Side-chain changes in a minibinder against a bacterial DUF1801 domain-containing protein

The target, a DUF1801 domain-containing protein: MEATTDLTLIFNHLRSLMKPYETGSVKARVDEEKRYDLWSEKKVVIEGRKRNDVYFAGLVIQRNYLGFYYMPVYVDEDLKAVFKPELLKLLKGKSCFHVKKMDDQLSEQISDALRSGYDLYLERGWI

The starting binder, 84 residues long: SREEFRRLVQRMAAQASREIEEAEDDDEKIAALDFFLIQLQQLLGAAQAADDEEEAERDFRSAMADVARENPYFLEVRERALAQ

Predicted starting complex, target first:
Amino acid sequence: MEATTDLTLIFNHLRSLMKPYETGSVKARVDEEKRYDLWSEKKVVIEGRKRNDVYFAGLVIQRNYLGFYYMPVYVDEDLKAVFKPELLKLLKGKSCFHVKKMDDQLSEQISDALRSGYDLYLERGWI
Amino acid sequence: SREEFRRLVQRMAAQASREIEEAEDDDEKIAALDFFLIQLQQLLGAAQAADDEEEAERDFRSAMADVARENPYFLEVRERALAQ
């Protein structure tokens, strides 16, 4: 894709990367023009507490960035070791990447992260 | 009730998003509020999925207490959200 800083184009592109994960227990609870959230609807027990769902990842268009909320990196910090520098440097705090531009390199790195996070959730029985 | 929990979470999420827009270069605050938004999403999902209202209230209250312990902006955002 052509490199872009248009947050709407970035949002639509990232949503297209995430759509294939809407299968089995994974549902889009929000799929709107500026917001998209994926949840696993599986009932699980995490740290001794019953859960009726588990958040996976989502997108929110904020004023100055596209927020890519990515829960797997919070629940397993070892995932940081597989991130390339271009994606890793966008991580703010515990679980949100601040995306201000998109190109093929970053798109591929996010695609890899999504697959790694999904595999982690599958291994833990959350999906 | 679960509807009351939903409304509270929605108000706090709207307030947190406004504070992200207003925070500009305060990276620490923005990062904490971003994570707060994720925590609120999980609270809303749990409240909607509970088997009955008593379970919903117990789990919601417990999860809220966890968020309050972990996120330094919880009490402030809730207070401002309720003042709206």
């Amino acid at each position: 894709m052509e490199a872009t800083t248009d947050l709407t184009l970035i949002f639509n592109h990232l949503r297209s990367l995430m759509k294939p994960y809407e299968t089995g227990s994974v549902k889009a609870r929000v799929d709107e023009e500026k917001r998209y959230d994926l949840w696993s609807e599986k009932k699980v027990v995490i740290e001794g507490r019953k859960r009726n769902d588990v958040y996976f990842a989502g997108l929110v268009i904020q004023r100055n960035y596209l927020g890519f909320y990515y829960m797997p990196v919070y629940v397993d910090e070892d995932l940081k070791a597989v991130f390339k520098p271009e994606l890793l440097k966008l991580l703010k705090g515990k679980s949100c990447f601040h995306v201000k531009k998109m190109d093929d390199q970053l798109s591929e790195q996010i695609s890899d992260a999504l697959r790694s996070g999904y595999d982690l959730y599958l291994e833990r029985g959350w999906i | 009730s679960r509807e009351e929990f939903r409304r509270l979470v929605q108000r706090m999420a709207a307030q947190a998003s406004r504070e992200i827009e207003e925070a500009e270069d305060d990276d620490e605050k923005i990062a904490a509020l971003d994570f707060f938004l994720i925590q609120l999403q999980q609270l809303l999902g749990a409240a909607q999925a509970a088997d009955d209202e008593e379970e919903a209230e117990r789990d919601f209250r417990s999860a809220m207490a966890d968020v309050a312990r972990e996120n330094p902006y919880f009490l402030e955002v809730r207070e401002r959200a309720l003042a709206q």

The target's site combined aromatic strand residues (W39, Y55, Y69, H98), a loop bearing Q62, R63 and Y65, and basic side chains such as R49 and K92. The binder met it mainly with helix 2, supported by helices 1 and 3. All structures and outcomes here came from computational prediction of the interface, not from measurement.

Candidate 1 made two changes in helix 2, Q41→R and A46→S. Q41 had rested against target W39, and A46 had grazed target D53. With this pair, predicted binding came out weaker than for the running best, the starting design. The binder sat differently, with R41 just reaching target R51, and S46 target K50 and R51. Added positive charge may have suited this basic patch poorly.

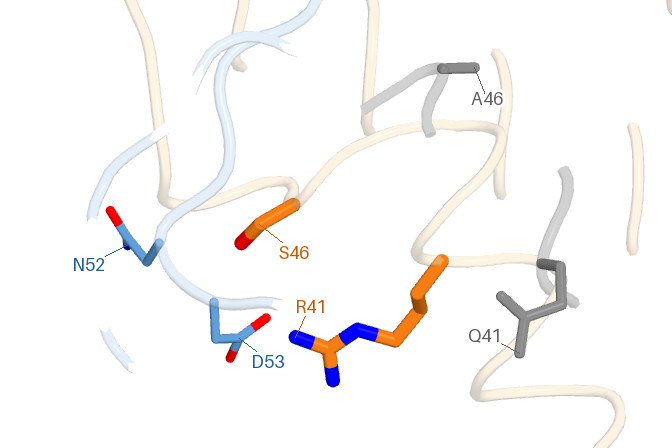
Q41→R and A46→S near target N52 and D53, with the old binder laid onto the new pose, old side chains gray, new ones orange and target residues blue. Throughout, dashed lines are the polar contacts of just the one model drawn; the text follows the consensus of the predictions, so the two can differ.

Candidate 2 changed only the glutamine beside target W39, by Q41→M. The prediction was much looser binding, and the binder could not be placed reliably. Methionine is similar in length, so the polar amide may have mattered.

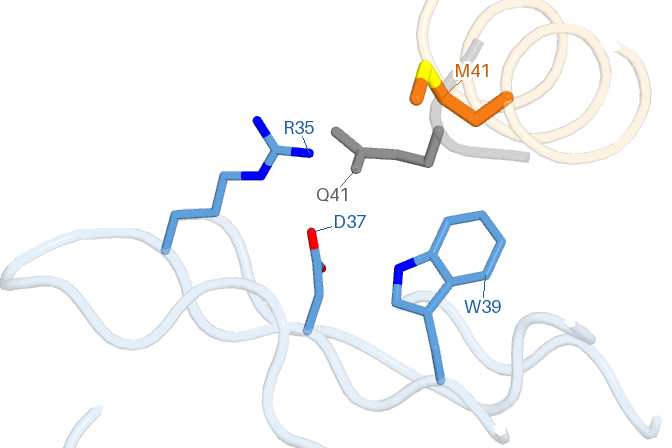
Q41→M with target R35, D37 and W39.

Candidate 3 carried L75→R in helix 4, where leucine had no consistent target contact. The binder was now expected to bind far less readily, and had no dependable placement. The contacts did not explain this; perhaps leucine supported the binder's own fold.

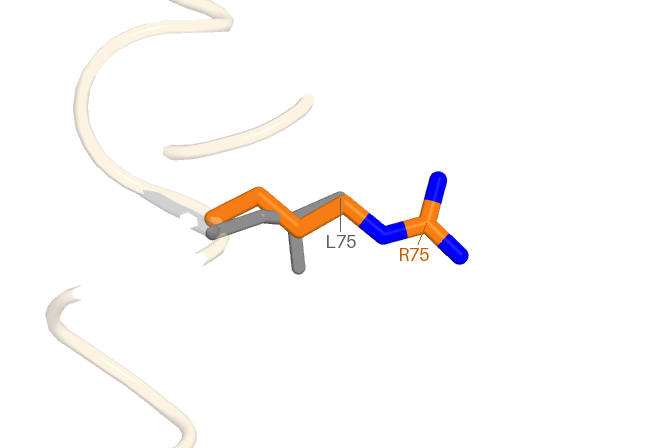
L75→R on the earlier pose, with no target residue close enough to draw.

Candidate 4 combined D34→Q with Q41→M. In helix 2, D34 had hydrogen-bonded to target Y65, Y69 and H98, while Q41 had touched W39. With both in place, the modelled binder fell far short of the running best and found no clear position. Q41→M alone had done likewise, leaving the effect of D34→Q unknown.

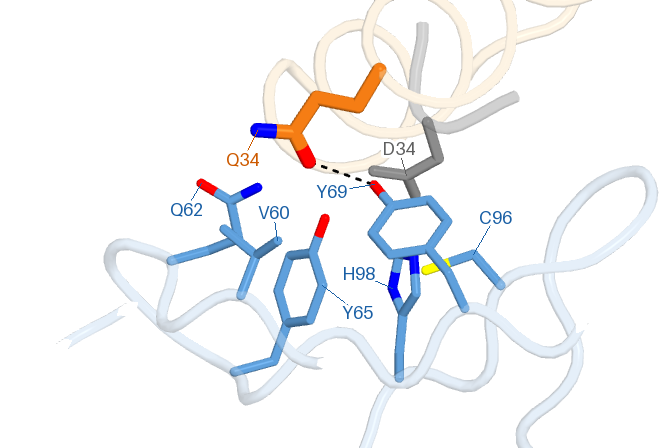
D34→Q with target Y65, Y69, C96 and H98.

Candidate 5 introduced G45→I in helix 2, where glycine had brushed target R29, W39 and D53. Computed binding came out far weaker than for the running best. No reliable complex emerged, possibly because a side chain here obstructed the helix's close approach.

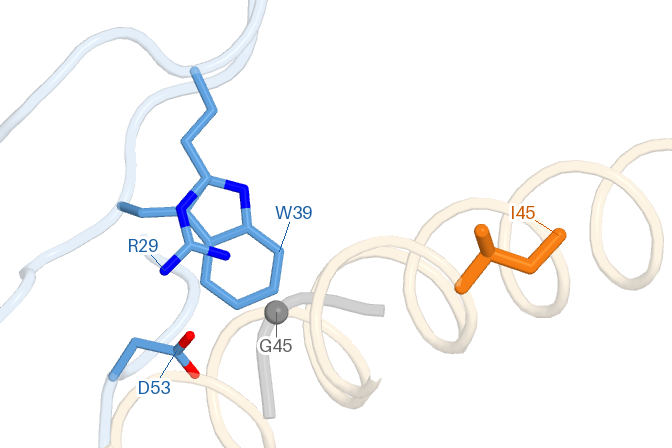
G45→I on the earlier pose, with target R29, W39 and D53.

Candidate 6 paired E24→D, in a loop without lasting target contact, with D66→E in helix 3, where aspartate had formed a salt bridge to target R49. We saw much looser predicted binding and an uncertain placement. Both charges were preserved, suggesting that side-chain length mattered at one position or both.

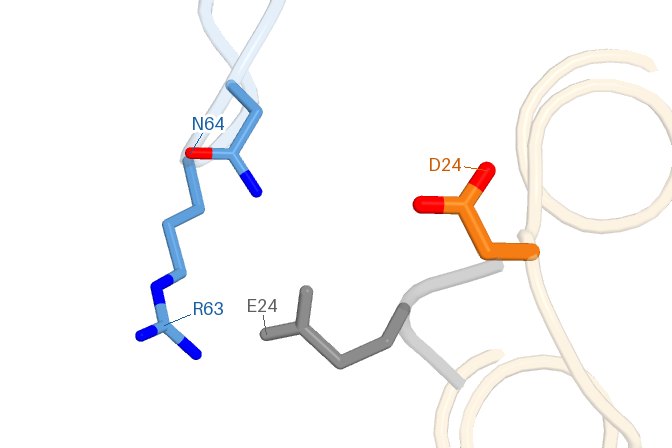
E24→D on the earlier pose, with target R63 and N64.

Candidate 7 carried I20→V in helix 1, shortening a residue that lay against target Q62 and Y65. The binder was now predicted to bind far less readily, with no settled orientation. Even one methyl group may have been important to this packing.

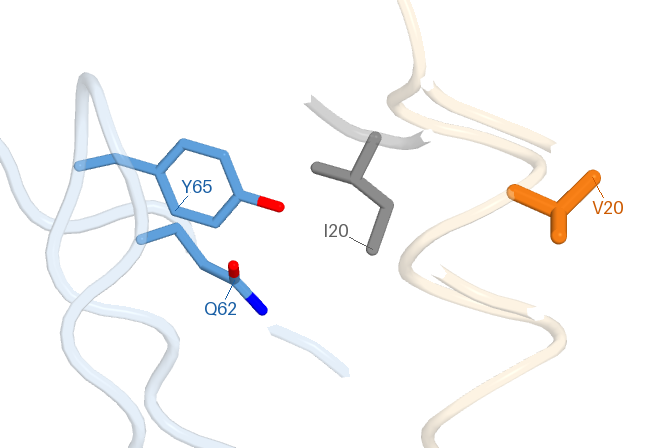
I20→V on the earlier pose, with target Q62 and Y65.

Candidate 8 joined E24→M with I30→L. E24 had no regular partner, whereas I30 in helix 2 had leaned on target Y65. With these in place, the binder greatly underperformed the running best in the prediction. Its position was unresolved, and neither change could be singled out.

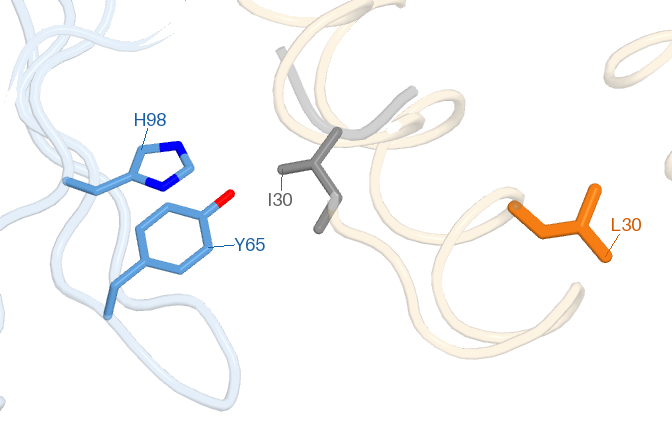
I30→L on the earlier pose, with target Y65 and H98.

Candidate 9 enlarged the residue beside target Q62 and Y65, by I20→Y. Predicted binding came out far weaker than for the running best, without a trustworthy arrangement. Taken with valine, this suggested that the starting design needed isoleucine's particular size and shape.

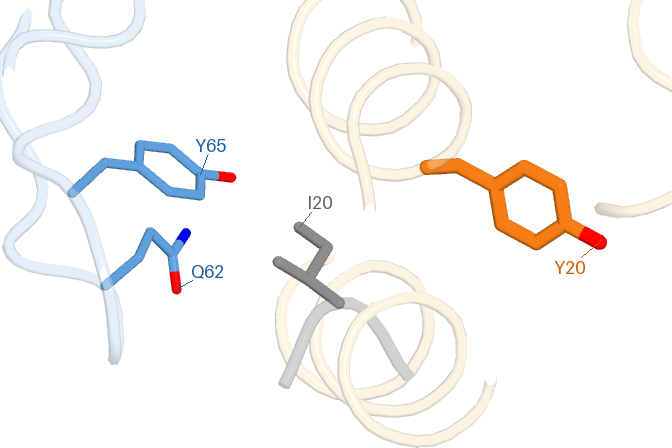
I20→Y on the earlier pose, with target Q62 and Y65.

Candidate 10 placed G45→R near target R29, W39 and D53. Much looser binding was predicted, and no definite contacts could be assigned. As with isoleucine, crowding was a plausible cause.

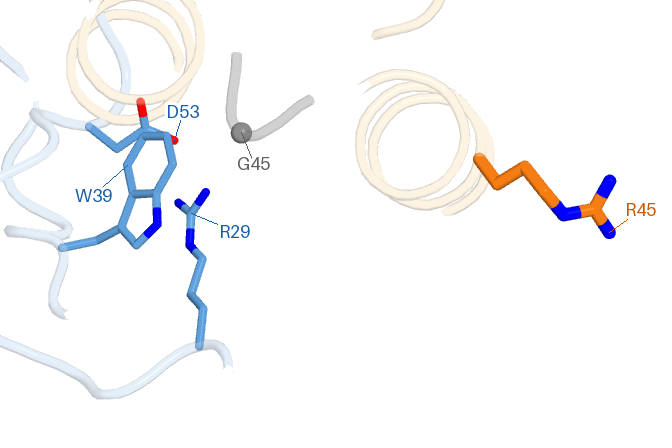
G45→R on the earlier pose, with target R29, W39 and D53.

Candidate 11 carried D27→E and A31→D in helix 2. D27 had lacked a stable contact, and A31 had touched target K92. The binder was now expected to bind more readily and became the running best. It shifted so that E27 lay against target Y65 and H98, while D31 hydrogen-bonded to Y65, Y69 and H98 and touched C96. Binder D34 turned to target R35 and Q62, and F35 gained target M71, although I20 left Y65. D31 apparently took over D34's role, its carboxylate suiting the target's hydrogen-bond donors, but neither change was tested alone.

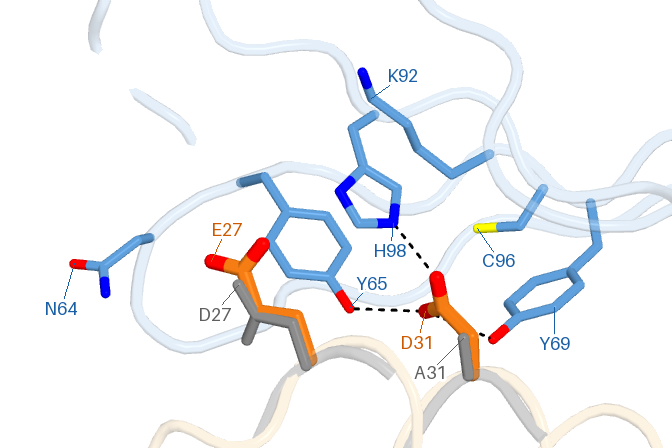
A31→D and D27→E with target Y65, Y69, K92 and H98, the old binder laid onto the new pose.

Candidate 12 added A46→I, where alanine had only skimmed target K50 and R51. With isoleucine in place, the modelled binder outperformed the running best and replaced it. I46 nestled against target R49 and R51, probably using the hydrocarbon stretches of those arginines. Binder F35 and I38 also gained packing with target Y69 and W39, respectively, and Q41 hydrogen-bonded to target R29.

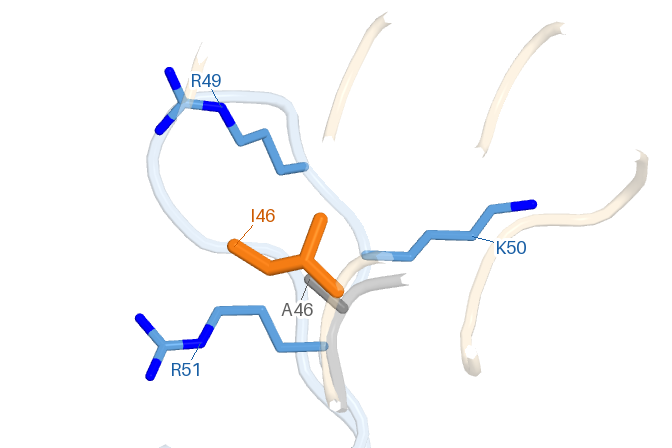
A46→I with target R49, K50 and R51.

Candidate 13 introduced G45→S at the glycine now lightly touching target K50 through D53. Predicted binding came out far weaker than for the running best, with no credible placement. Even a small side chain seemed too much here.

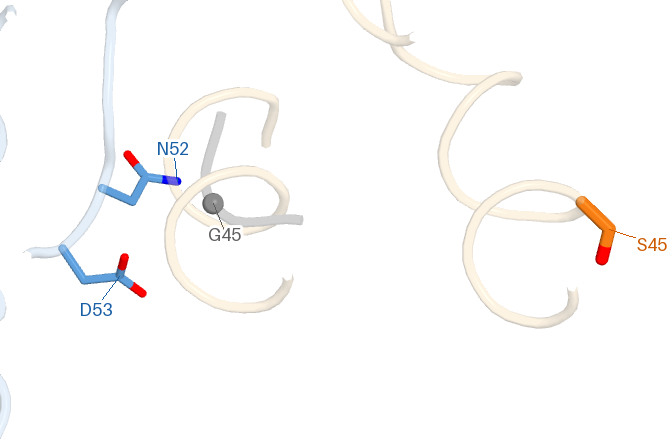
G45→S on the earlier pose, with target N52 and D53.

Candidate 14 combined D34→N and F36→L in helix 2. D34 had formed a salt bridge with target R35 and a hydrogen bond with Q62, and had touched Y69; F36 had no persistent contact. We saw tighter predicted binding, and both changes were carried forward. N34 hydrogen-bonded to R35 and stayed against Y69, L36 remained without a partner, and I46 lost target R49. These contacts did not explain the gain, and either change could have been responsible.

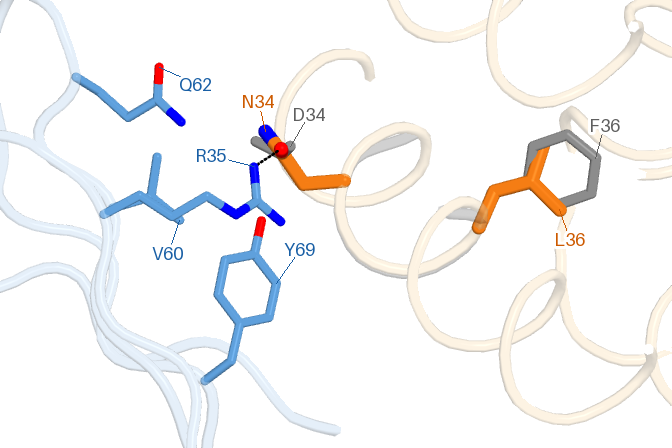
D34→N and F36→L with target R35, Q62 and Y69.

Candidate 15 carried Q39→G and Q41→I in helix 2. Q39 had grazed target Y74, and Q41 had rested on target W39. The binder was now predicted to bind far less readily. Neither new residue held a contact, binder D25 lost its salt bridge to target R63, and D31 and F35 lost interactions with target Y69. Glycine may have destabilized the helix, and replacing Q41 had been unfavorable before.

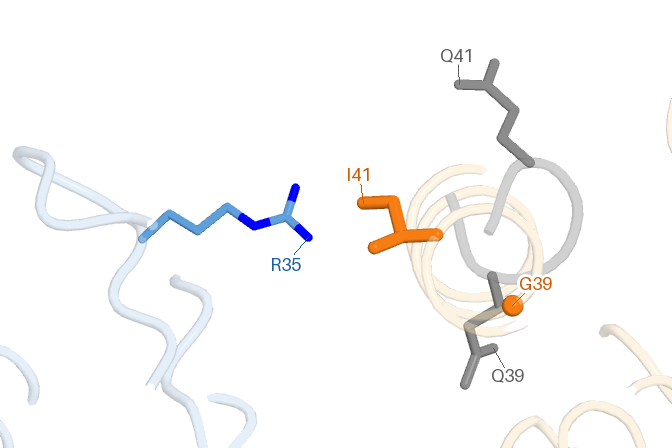
Q41→I and Q39→G with target R35, the old binder laid onto the new pose.

Candidate 16 made D25→Q, neutralizing the loop residue that paired with target R63. With glutamine in place, the binder roughly matched the running best in the prediction, and the change was not kept. Q25 only brushed R63, so the salt bridge probably contributed little.

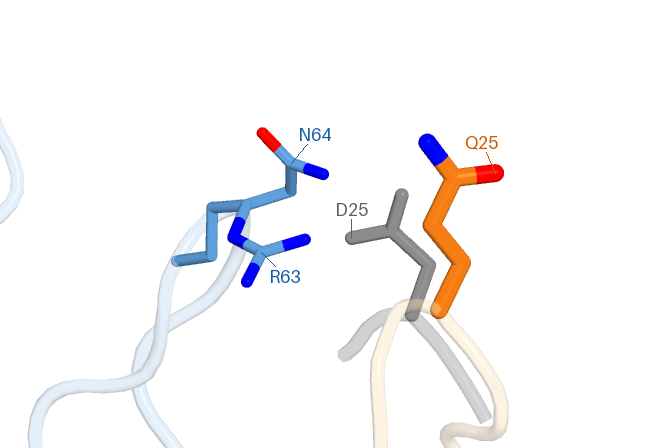
D25→Q with target R63 and N64.

Candidate 17 introduced S62→T in helix 3, where serine had hydrogen-bonded to target R49 through both backbone and side chain. Computed binding came out about equal to the running best, which stood. T62 kept the side-chain bond, and binder I46 regained R49. Either hydroxyl appeared to serve.

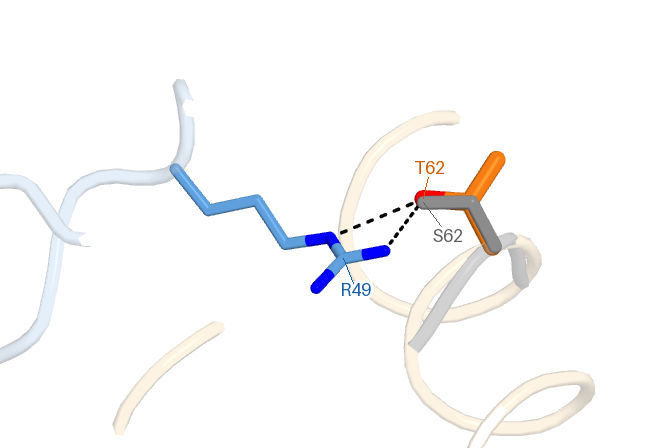
S62→T with target R49.

Candidate 18 paired I38→W with G45→Y. In helix 2, I38 had sat among target W39, Y55 and Y69, while G45 had skimmed K50, R51 and N52. The prediction was much looser binding. W38 met target Y55 and M71, and Y45 hydrogen-bonded to target R29 and pressed against W39, R51 and D53. However, binder D31 lost its backbone bond to target Y69 and its contact with C96, and N34 lost its bond to target R35. The added bulk likely displaced the helix from more useful contacts.

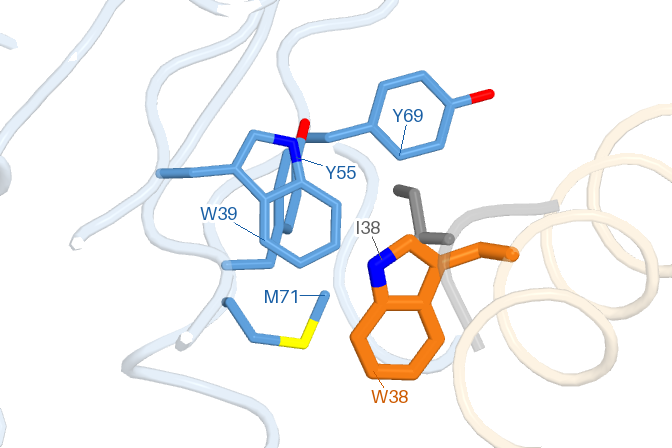
I38→W with target W39, Y55, Y69 and M71.

Candidate 19 carried N34→W, replacing the residue that bonded to target R35 and touched Y69. The binder was expected to bind about as before, and N34 was retained. W34 lay against target R35, V60 and Y69, so broader packing may have offset the lost hydrogen bond.

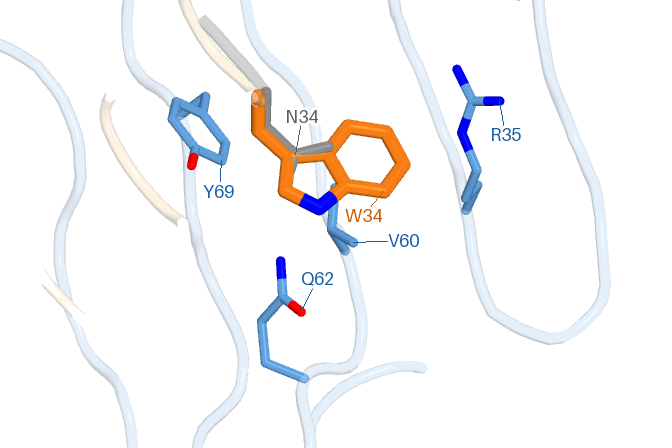
N34→W with target R35, V60, Q62 and Y69.

The best design overall was candidate 14: SREEFRRLVQRMAAQASREIEEAEDDEEKIDALNFLLIQLQQLLGIAQAADDEEEAERDFRSAMADVARENPYFLEVRERALAQ

It carried D27→E, A31→D, D34→N, F36→L and A46→I. Its predicted binding ranked far above the start's, and its interface was modelled with confidence.

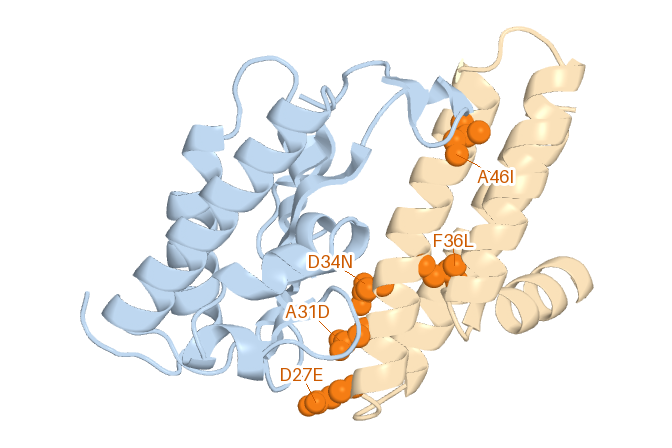
The whole final complex, with the target pale blue, the binder pale orange and side chains that differ from the start as orange spheres.

For this target, the predictions favored an interface carried by binder helix 2. At one end, they preferred E27 together with D31, whose short carboxylate bonded to target Y65 and H98. In the middle, hydrophobic F35 and I38 covered the aromatic patch of target W39, Y55, Y69 and Y74, with Q41 and Q42 against W39. Farther along, they favored glycine at 45 and isoleucine at 46, beside target R51. Helix 3 offered target R49 a hydroxyl at 62 and an aspartate at 66. Binder positions 25, 34 and 62 tolerated some variation.

The predictions argued against replacing Q41, against every side chain tried at 45, and against enlarging 38 and 45 together. In the starting design, they also disfavored resizing I20 or putting arginine at 75, even though that position made no consistent contact with the target.